# Shaping an antibody interface against a DUF2750 protein

The starting design is an antibody Fv that sits on a largely helical patch of a DUF2750 domain-containing protein from Corallincola, making contact through its three heavy-chain CDR loops.

Target sequence: MTDTAKNTTALFGEKSETRYEAFLEMALAAEQVWVLKDDEGCLIVTSGDEECLPVWPSEDAAAACAIADWKGLEPLAVSLVDWMEKWLPGMEKDDRVVAVFPNLAGESLVVSASELYAELDA

Starting design: VH: EVKLVESGGGLVQPGGSLRLSCATSGFSFNLFFMAWVRQPPGKALEWLAFIRTSISGYTTDYSASVKGRFTISRDNSQSILYLQMNTLRAEDSATYYCARVDVMDNSLDYWGQGTLVTVSA VL: QVLMTQTPLSLPVSLGDQASISCRSSQSLLDSDGDNLLEWYLQKPGQSPKLLIYKASNRASGVPDRFSGSGSGTDFTLKISRVEAEDLGVYYCFQSFSTPPTFGGGTKLEIK

Numbering runs sequentially along each chain. Antibody residues are marked heavy or light, and all others belong to the target. CDR-H1 lies against Pro89, Glu92 and Tyr117. CDR-H2 covers Val81, Met84 and Glu85 and reaches Asp121, while CDR-H3 meets Lys86 and Lys93.

All structures and binding effects here are model predictions, so experiments might show something different. Each mutant is built on the working design, the best so far, and compared with it.

## CDR-H1 and CDR-H2 against the helices

Heavy Leu31Arg replaces a leucine nestled among Pro89, Glu92, Ala113, Ser114 and Tyr117. Against the target, this form is predicted to perform far worse than the working design. No reliable pose emerges, so its contacts are unknown. A long, charged side chain probably fits poorly where leucine lies against proline and tyrosine rings.

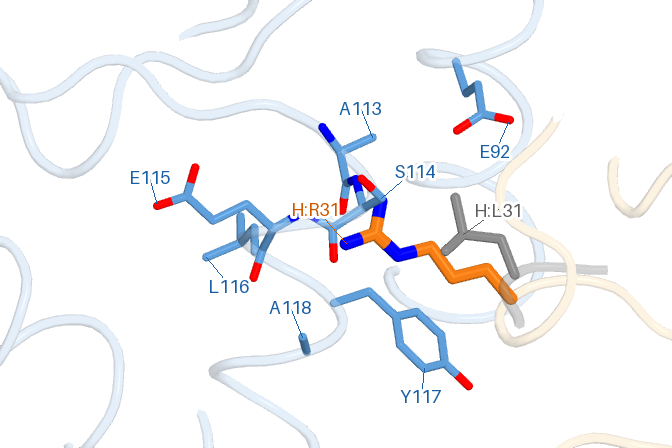
Heavy Leu31Arg laid onto the earlier pose, with the old side chain gray, the new one orange, and target residues including Glu92, Ser114 and Tyr117 blue. These views use one predicted model apiece and draw its polar contacts as dashes; the text follows the consensus of the predictions, so the two can differ.

Heavy Ser54Asn/Ser56Ala changes two serines that hydrogen-bond to Asp121 and Glu85, respectively. Put simply, the pair is predicted to make the antibody stick far less tightly. The asparagine keeps the Asp121 bond, but the alanine only grazes Glu85. Heavy Thr53 loses its bond to Tyr117, heavy Phe33 leaves Glu85 and heavy Leu31 leaves Ala113, although the heavy Asn30 backbone gains a bond to Tyr117. A disturbed polar network may be responsible, but neither edit can be blamed alone.

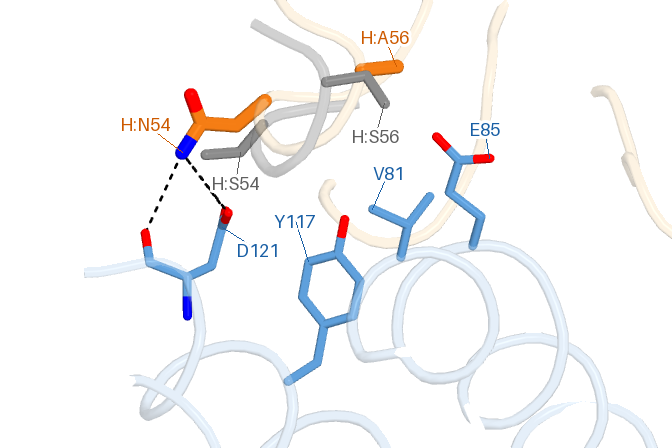
Heavy Ser54Asn/Ser56Ala beside target Val81, Glu85, Tyr117 and Asp121.

Heavy Leu31Phe puts an aromatic ring in the leucine's place between Pro89 and Tyr117. With it introduced, predicted affinity falls sharply, and again the pose is uncertain. Since phenylalanine is also hydrophobic, this site probably selects for size and shape as well.

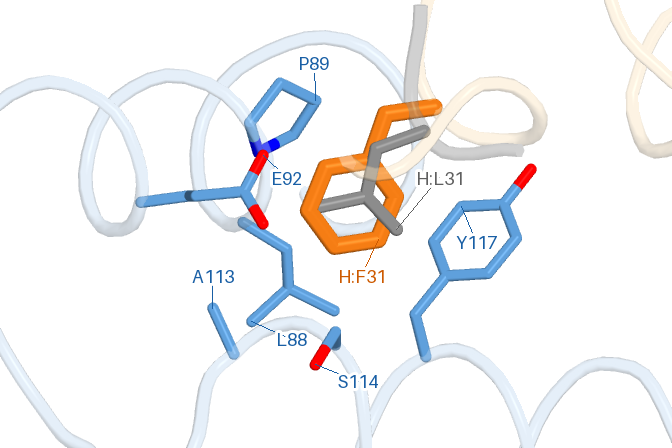
Heavy Leu31Phe among target Leu88, Pro89, Glu92 and Tyr117.

Heavy Ile55Val trims one carbon from a side chain resting on Val81, Met84 and Glu85. The valine form is predicted to perform better than the working design and is carried forward. It touches the same three residues, while heavy Ser56 loses its Glu85 bond and heavy Leu31 its Ala113 contact. The smaller branch may fit more comfortably, though the contacts do not establish why.

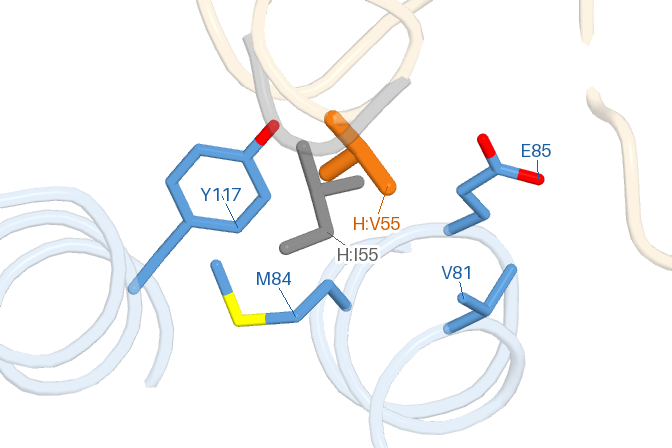
Heavy Ile55Val beside target Val81, Met84, Glu85 and Tyr117.

## CDR-H3 and the surroundings of Lys93

Heavy Ser107Ala removes a hydroxyl from a CDR-H3 residue with no stable target contact. The edit makes the modelled antibody stick more tightly, and it joins the working design. Alanine makes no lasting contact either, so an indirect effect on loop shape is only a guess.

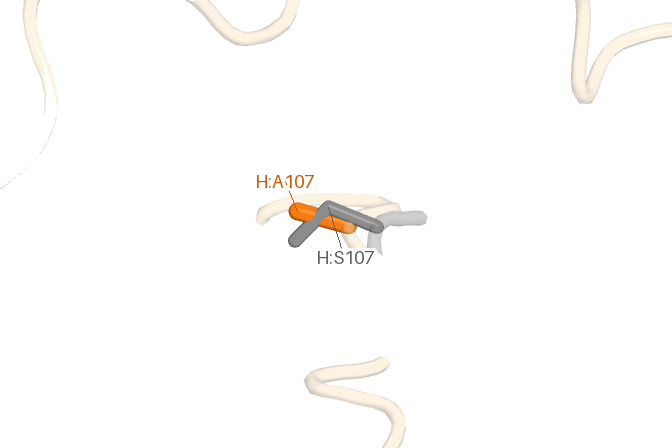
Heavy Ser107Ala, with no target residue near enough to be drawn.

Heavy Phe32Trp/light Ser96Thr enlarges a ring lying on Pro89 and Lys93 and alters a CDR-L3 residue that does not engage the target. With both introduced, computed affinity rises, and both are kept. Tryptophan preserves the packing and adds a hydrogen bond to Glu92, while heavy Asp102 loses its packing against Lys93 but keeps their salt bridge. Light Thr96 forms no consistent contact. The indole NH, a donor that phenylalanine lacks, is a plausible cause, but the edits are not tested separately.

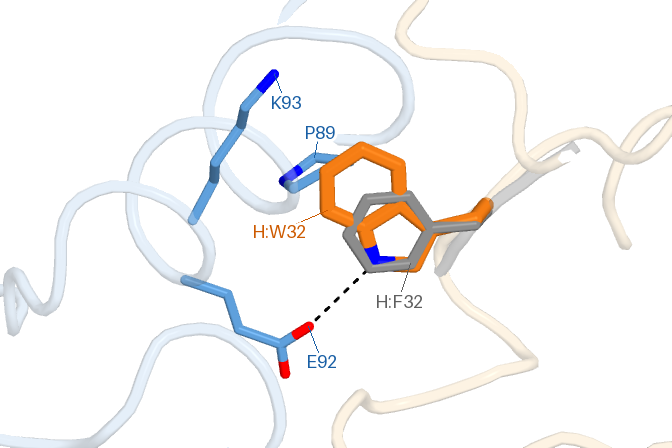
Heavy Phe32Trp beside target Pro89, Glu92 and Lys93.

Heavy Arg100Tyr removes a positive charge that sits close to the likewise positive Lys93. Against the target, this mutant is predicted to perform far worse. Tyrosine finds no regular partner on the target, and the contacts leave the loss unexplained. Arginine may support the shape of the aspartate-rich loop, which could outweigh any repulsion.

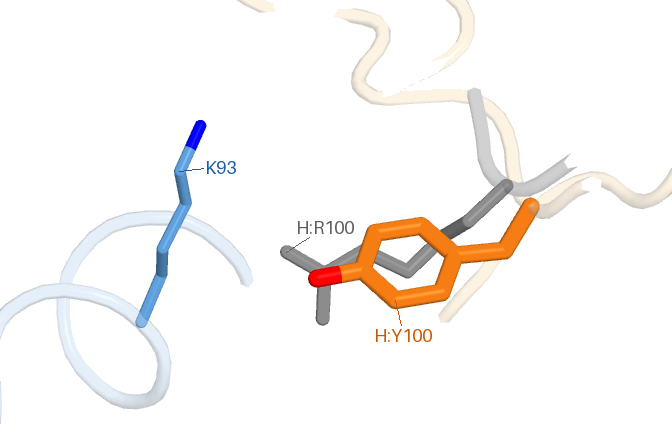
Heavy Arg100Tyr near target Lys93.

## CDR-H1 at Glu92

Heavy Ser28Leu replaces a serine that hydrogen-bonds to Glu92 through both backbone and side chain. Put simply, the antibody is expected to stick less tightly. Leucine keeps the backbone bond and leans on Ser114, but the side-chain bond is gone. Heavy Leu31 also loses Ser114, and heavy Thr53 its bond to Tyr117. The new packing apparently cannot repay these losses.

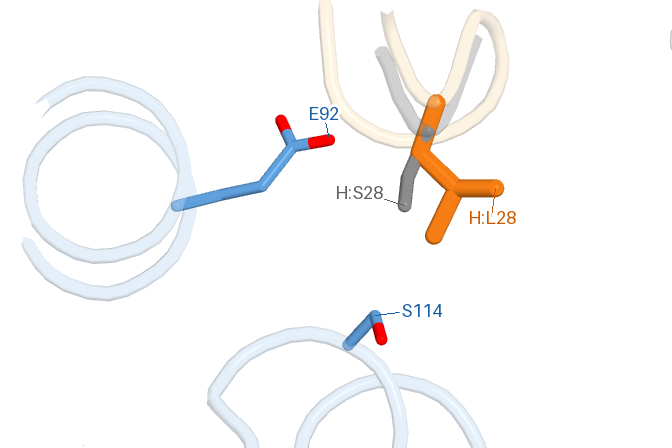
Heavy Ser28Leu beside target Glu92 and Ser114.

Heavy Ser28Thr adds a methyl group to the same Glu92-bonding serine. Predicted affinity holds about steady, so the working design keeps serine. Threonine makes both bonds and touches Ser114, and heavy Leu31 gains contact with Glu92. Together with the leucine mutant, this suggests that the hydroxyl matters more than added bulk.

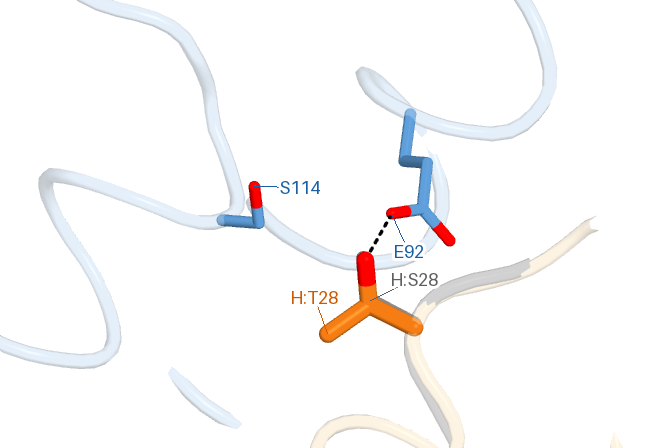
Heavy Ser28Thr beside target Glu92 and Ser114.

## The Val81 patch and the salt bridges

Heavy Val55Ala/Asp102Thr shrinks the valine on Val81, Met84 and Glu85 and removes an aspartate paired with Lys93. This form is predicted to perform worse than the working design. Alanine no longer reaches Val81, and threonine hardly meets Lys93. New hydrogen bonds link heavy Thr53 and the heavy Ser56 backbone to Glu85, and heavy Ser54 to Tyr117. Lost packing, lost charge pairing or both probably outweigh them.

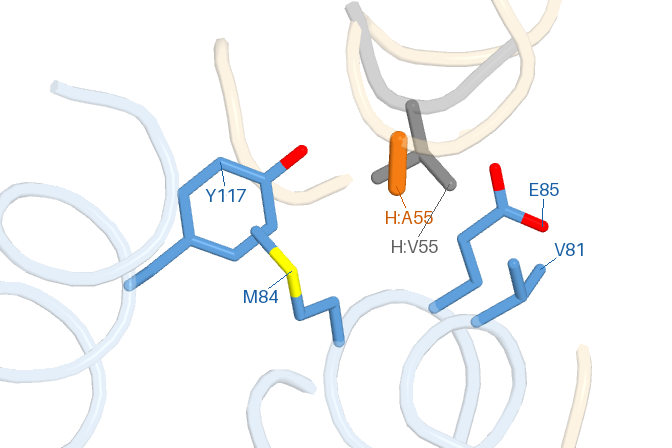
Heavy Val55Ala beside target Val81, Met84, Glu85 and Tyr117.

Heavy Asp109Tyr replaces another salt-bridge partner of Lys93. In the model, the antibody sticks less tightly. Tyrosine only brushes the lysine, and heavy Arg100 is no longer close to that charge. As a single edit, this points more directly to the value of a carboxylate facing Lys93.

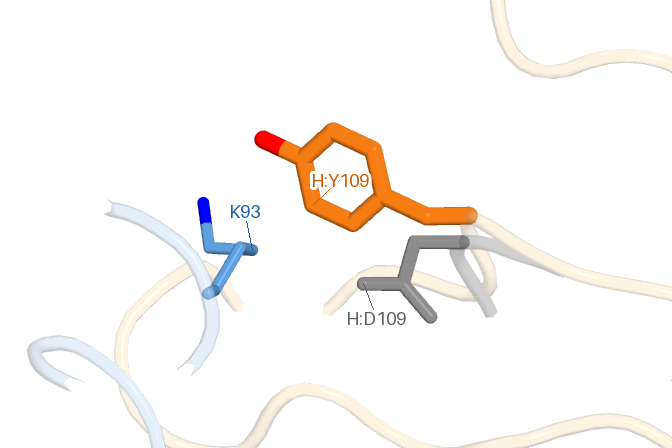
Heavy Asp109Tyr near target Lys93.

## Around Tyr117 and the neighboring helix

Heavy Asn30Ile makes a hydrophobic residue of one that scarcely reaches Tyr117. With it introduced, predicted affinity falls. Isoleucine settles against Tyr117, heavy Ser28 bonds to Ser114, and heavy Leu31 gains Leu88 and Glu92, while heavy Met104 loses a contact it has acquired with Trp87. That loss may contribute, but the contacts offer no clear explanation.

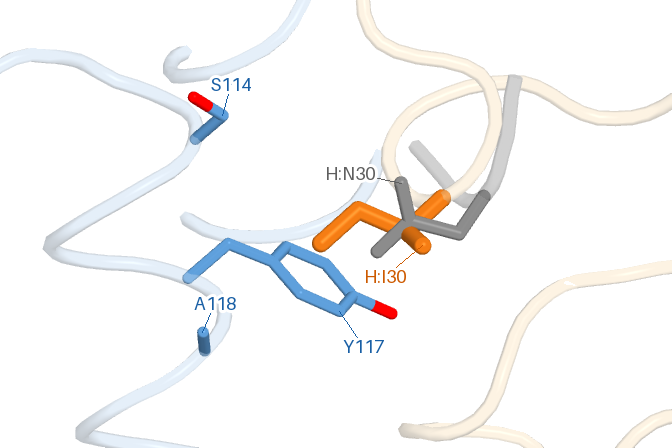
Heavy Asn30Ile beside target Ser114, Tyr117 and Ala118.

Heavy Trp32Val/Val55Glu changes both the ring that meets Pro89, Glu92 and Lys93 and the valine on Val81, Met84 and Glu85. Against the target, this form is predicted to perform far worse, with no dependable pose. Losing the ring and placing an acid near Glu85 could each be costly, but their effects cannot be separated.

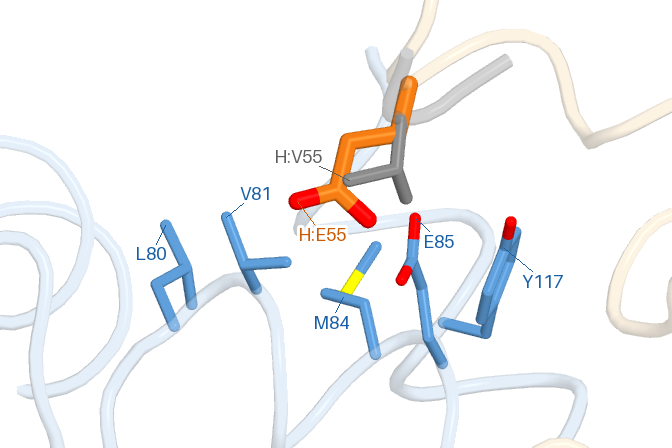
Heavy Val55Glu laid onto the earlier pose, near target Val81, Met84, Glu85 and Tyr117.

Heavy Asn30Tyr puts a ring on the position that skims Tyr117. Put simply, the antibody is predicted to stick about as before, and asparagine stays. Tyrosine rests against Tyr117 and hydrogen-bonds to the Ser114 backbone, while heavy Leu31 gains Glu92 and heavy Ser54 bonds to Tyr117. As with isoleucine, more contact here brings no predicted benefit.

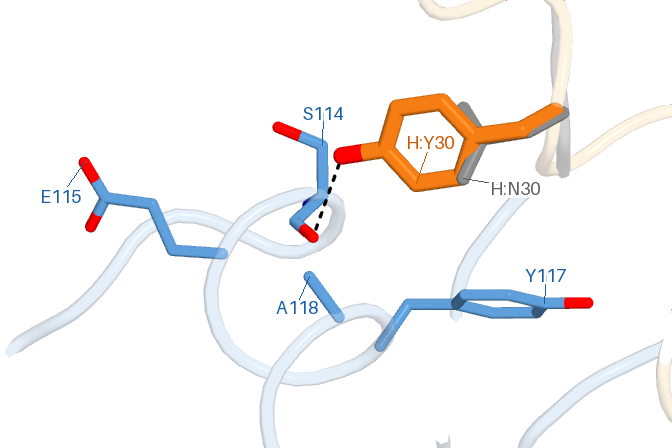
Heavy Asn30Tyr beside target Ser114, Glu115, Tyr117 and Ala118.

## The whole interface

The best design carries heavy Phe32Trp/Ile55Val/Ser107Ala and light Ser96Thr. It is predicted to bind far better than the starting design, and its interface is modelled with confidence.

Final design: VH: EVKLVESGGGLVQPGGSLRLSCATSGFSFNLWFMAWVRQPPGKALEWLAFIRTSVSGYTTDYSASVKGRFTISRDNSQSILYLQMNTLRAEDSATYYCARVDVMDNALDYWGQGTLVTVSA VL: QVLMTQTPLSLPVSLGDQASISCRSSQSLLDSDGDNLLEWYLQKPGQSPKLLIYKASNRASGVPDRFSGSGSGTDFTLKISRVEAEDLGVYYCFQTFSTPPTFGGGTKLEIK

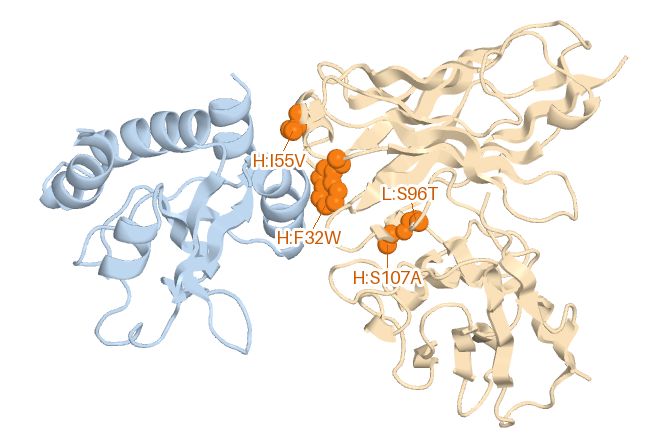
The final complex, with the target pale blue, the antibody pale orange and the changed side chains as orange spheres.

Against the target's helices, the predictions favor hydrophobic side chains of closely matched size: heavy Leu31 between Pro89 and Tyr117, and heavy Val55 on Val81 and Met84. Heavy Trp32, favored together with light Thr96, supplies a broad ring and a donor for Glu92. Around these, the preferred design has small hydroxyl residues, with serine or threonine at heavy 28 for Glu92, heavy Thr53 for Tyr117 and heavy Ser54 for Asp121.

At Lys93, the predictions favor an acidic cluster of heavy Asp102, Asp105 and Asp109, with heavy Val103 and Met104 covering Lys86 and the methionine also reaching Trp87. They also favor heavy Arg100 and Ala107, for reasons the contacts do not reveal. They argue against bulky or charged replacements at heavy 31, removing the hydroxyl at heavy 28, trading away salt bridges to Lys93, and adding packing at heavy 30 for its own sake.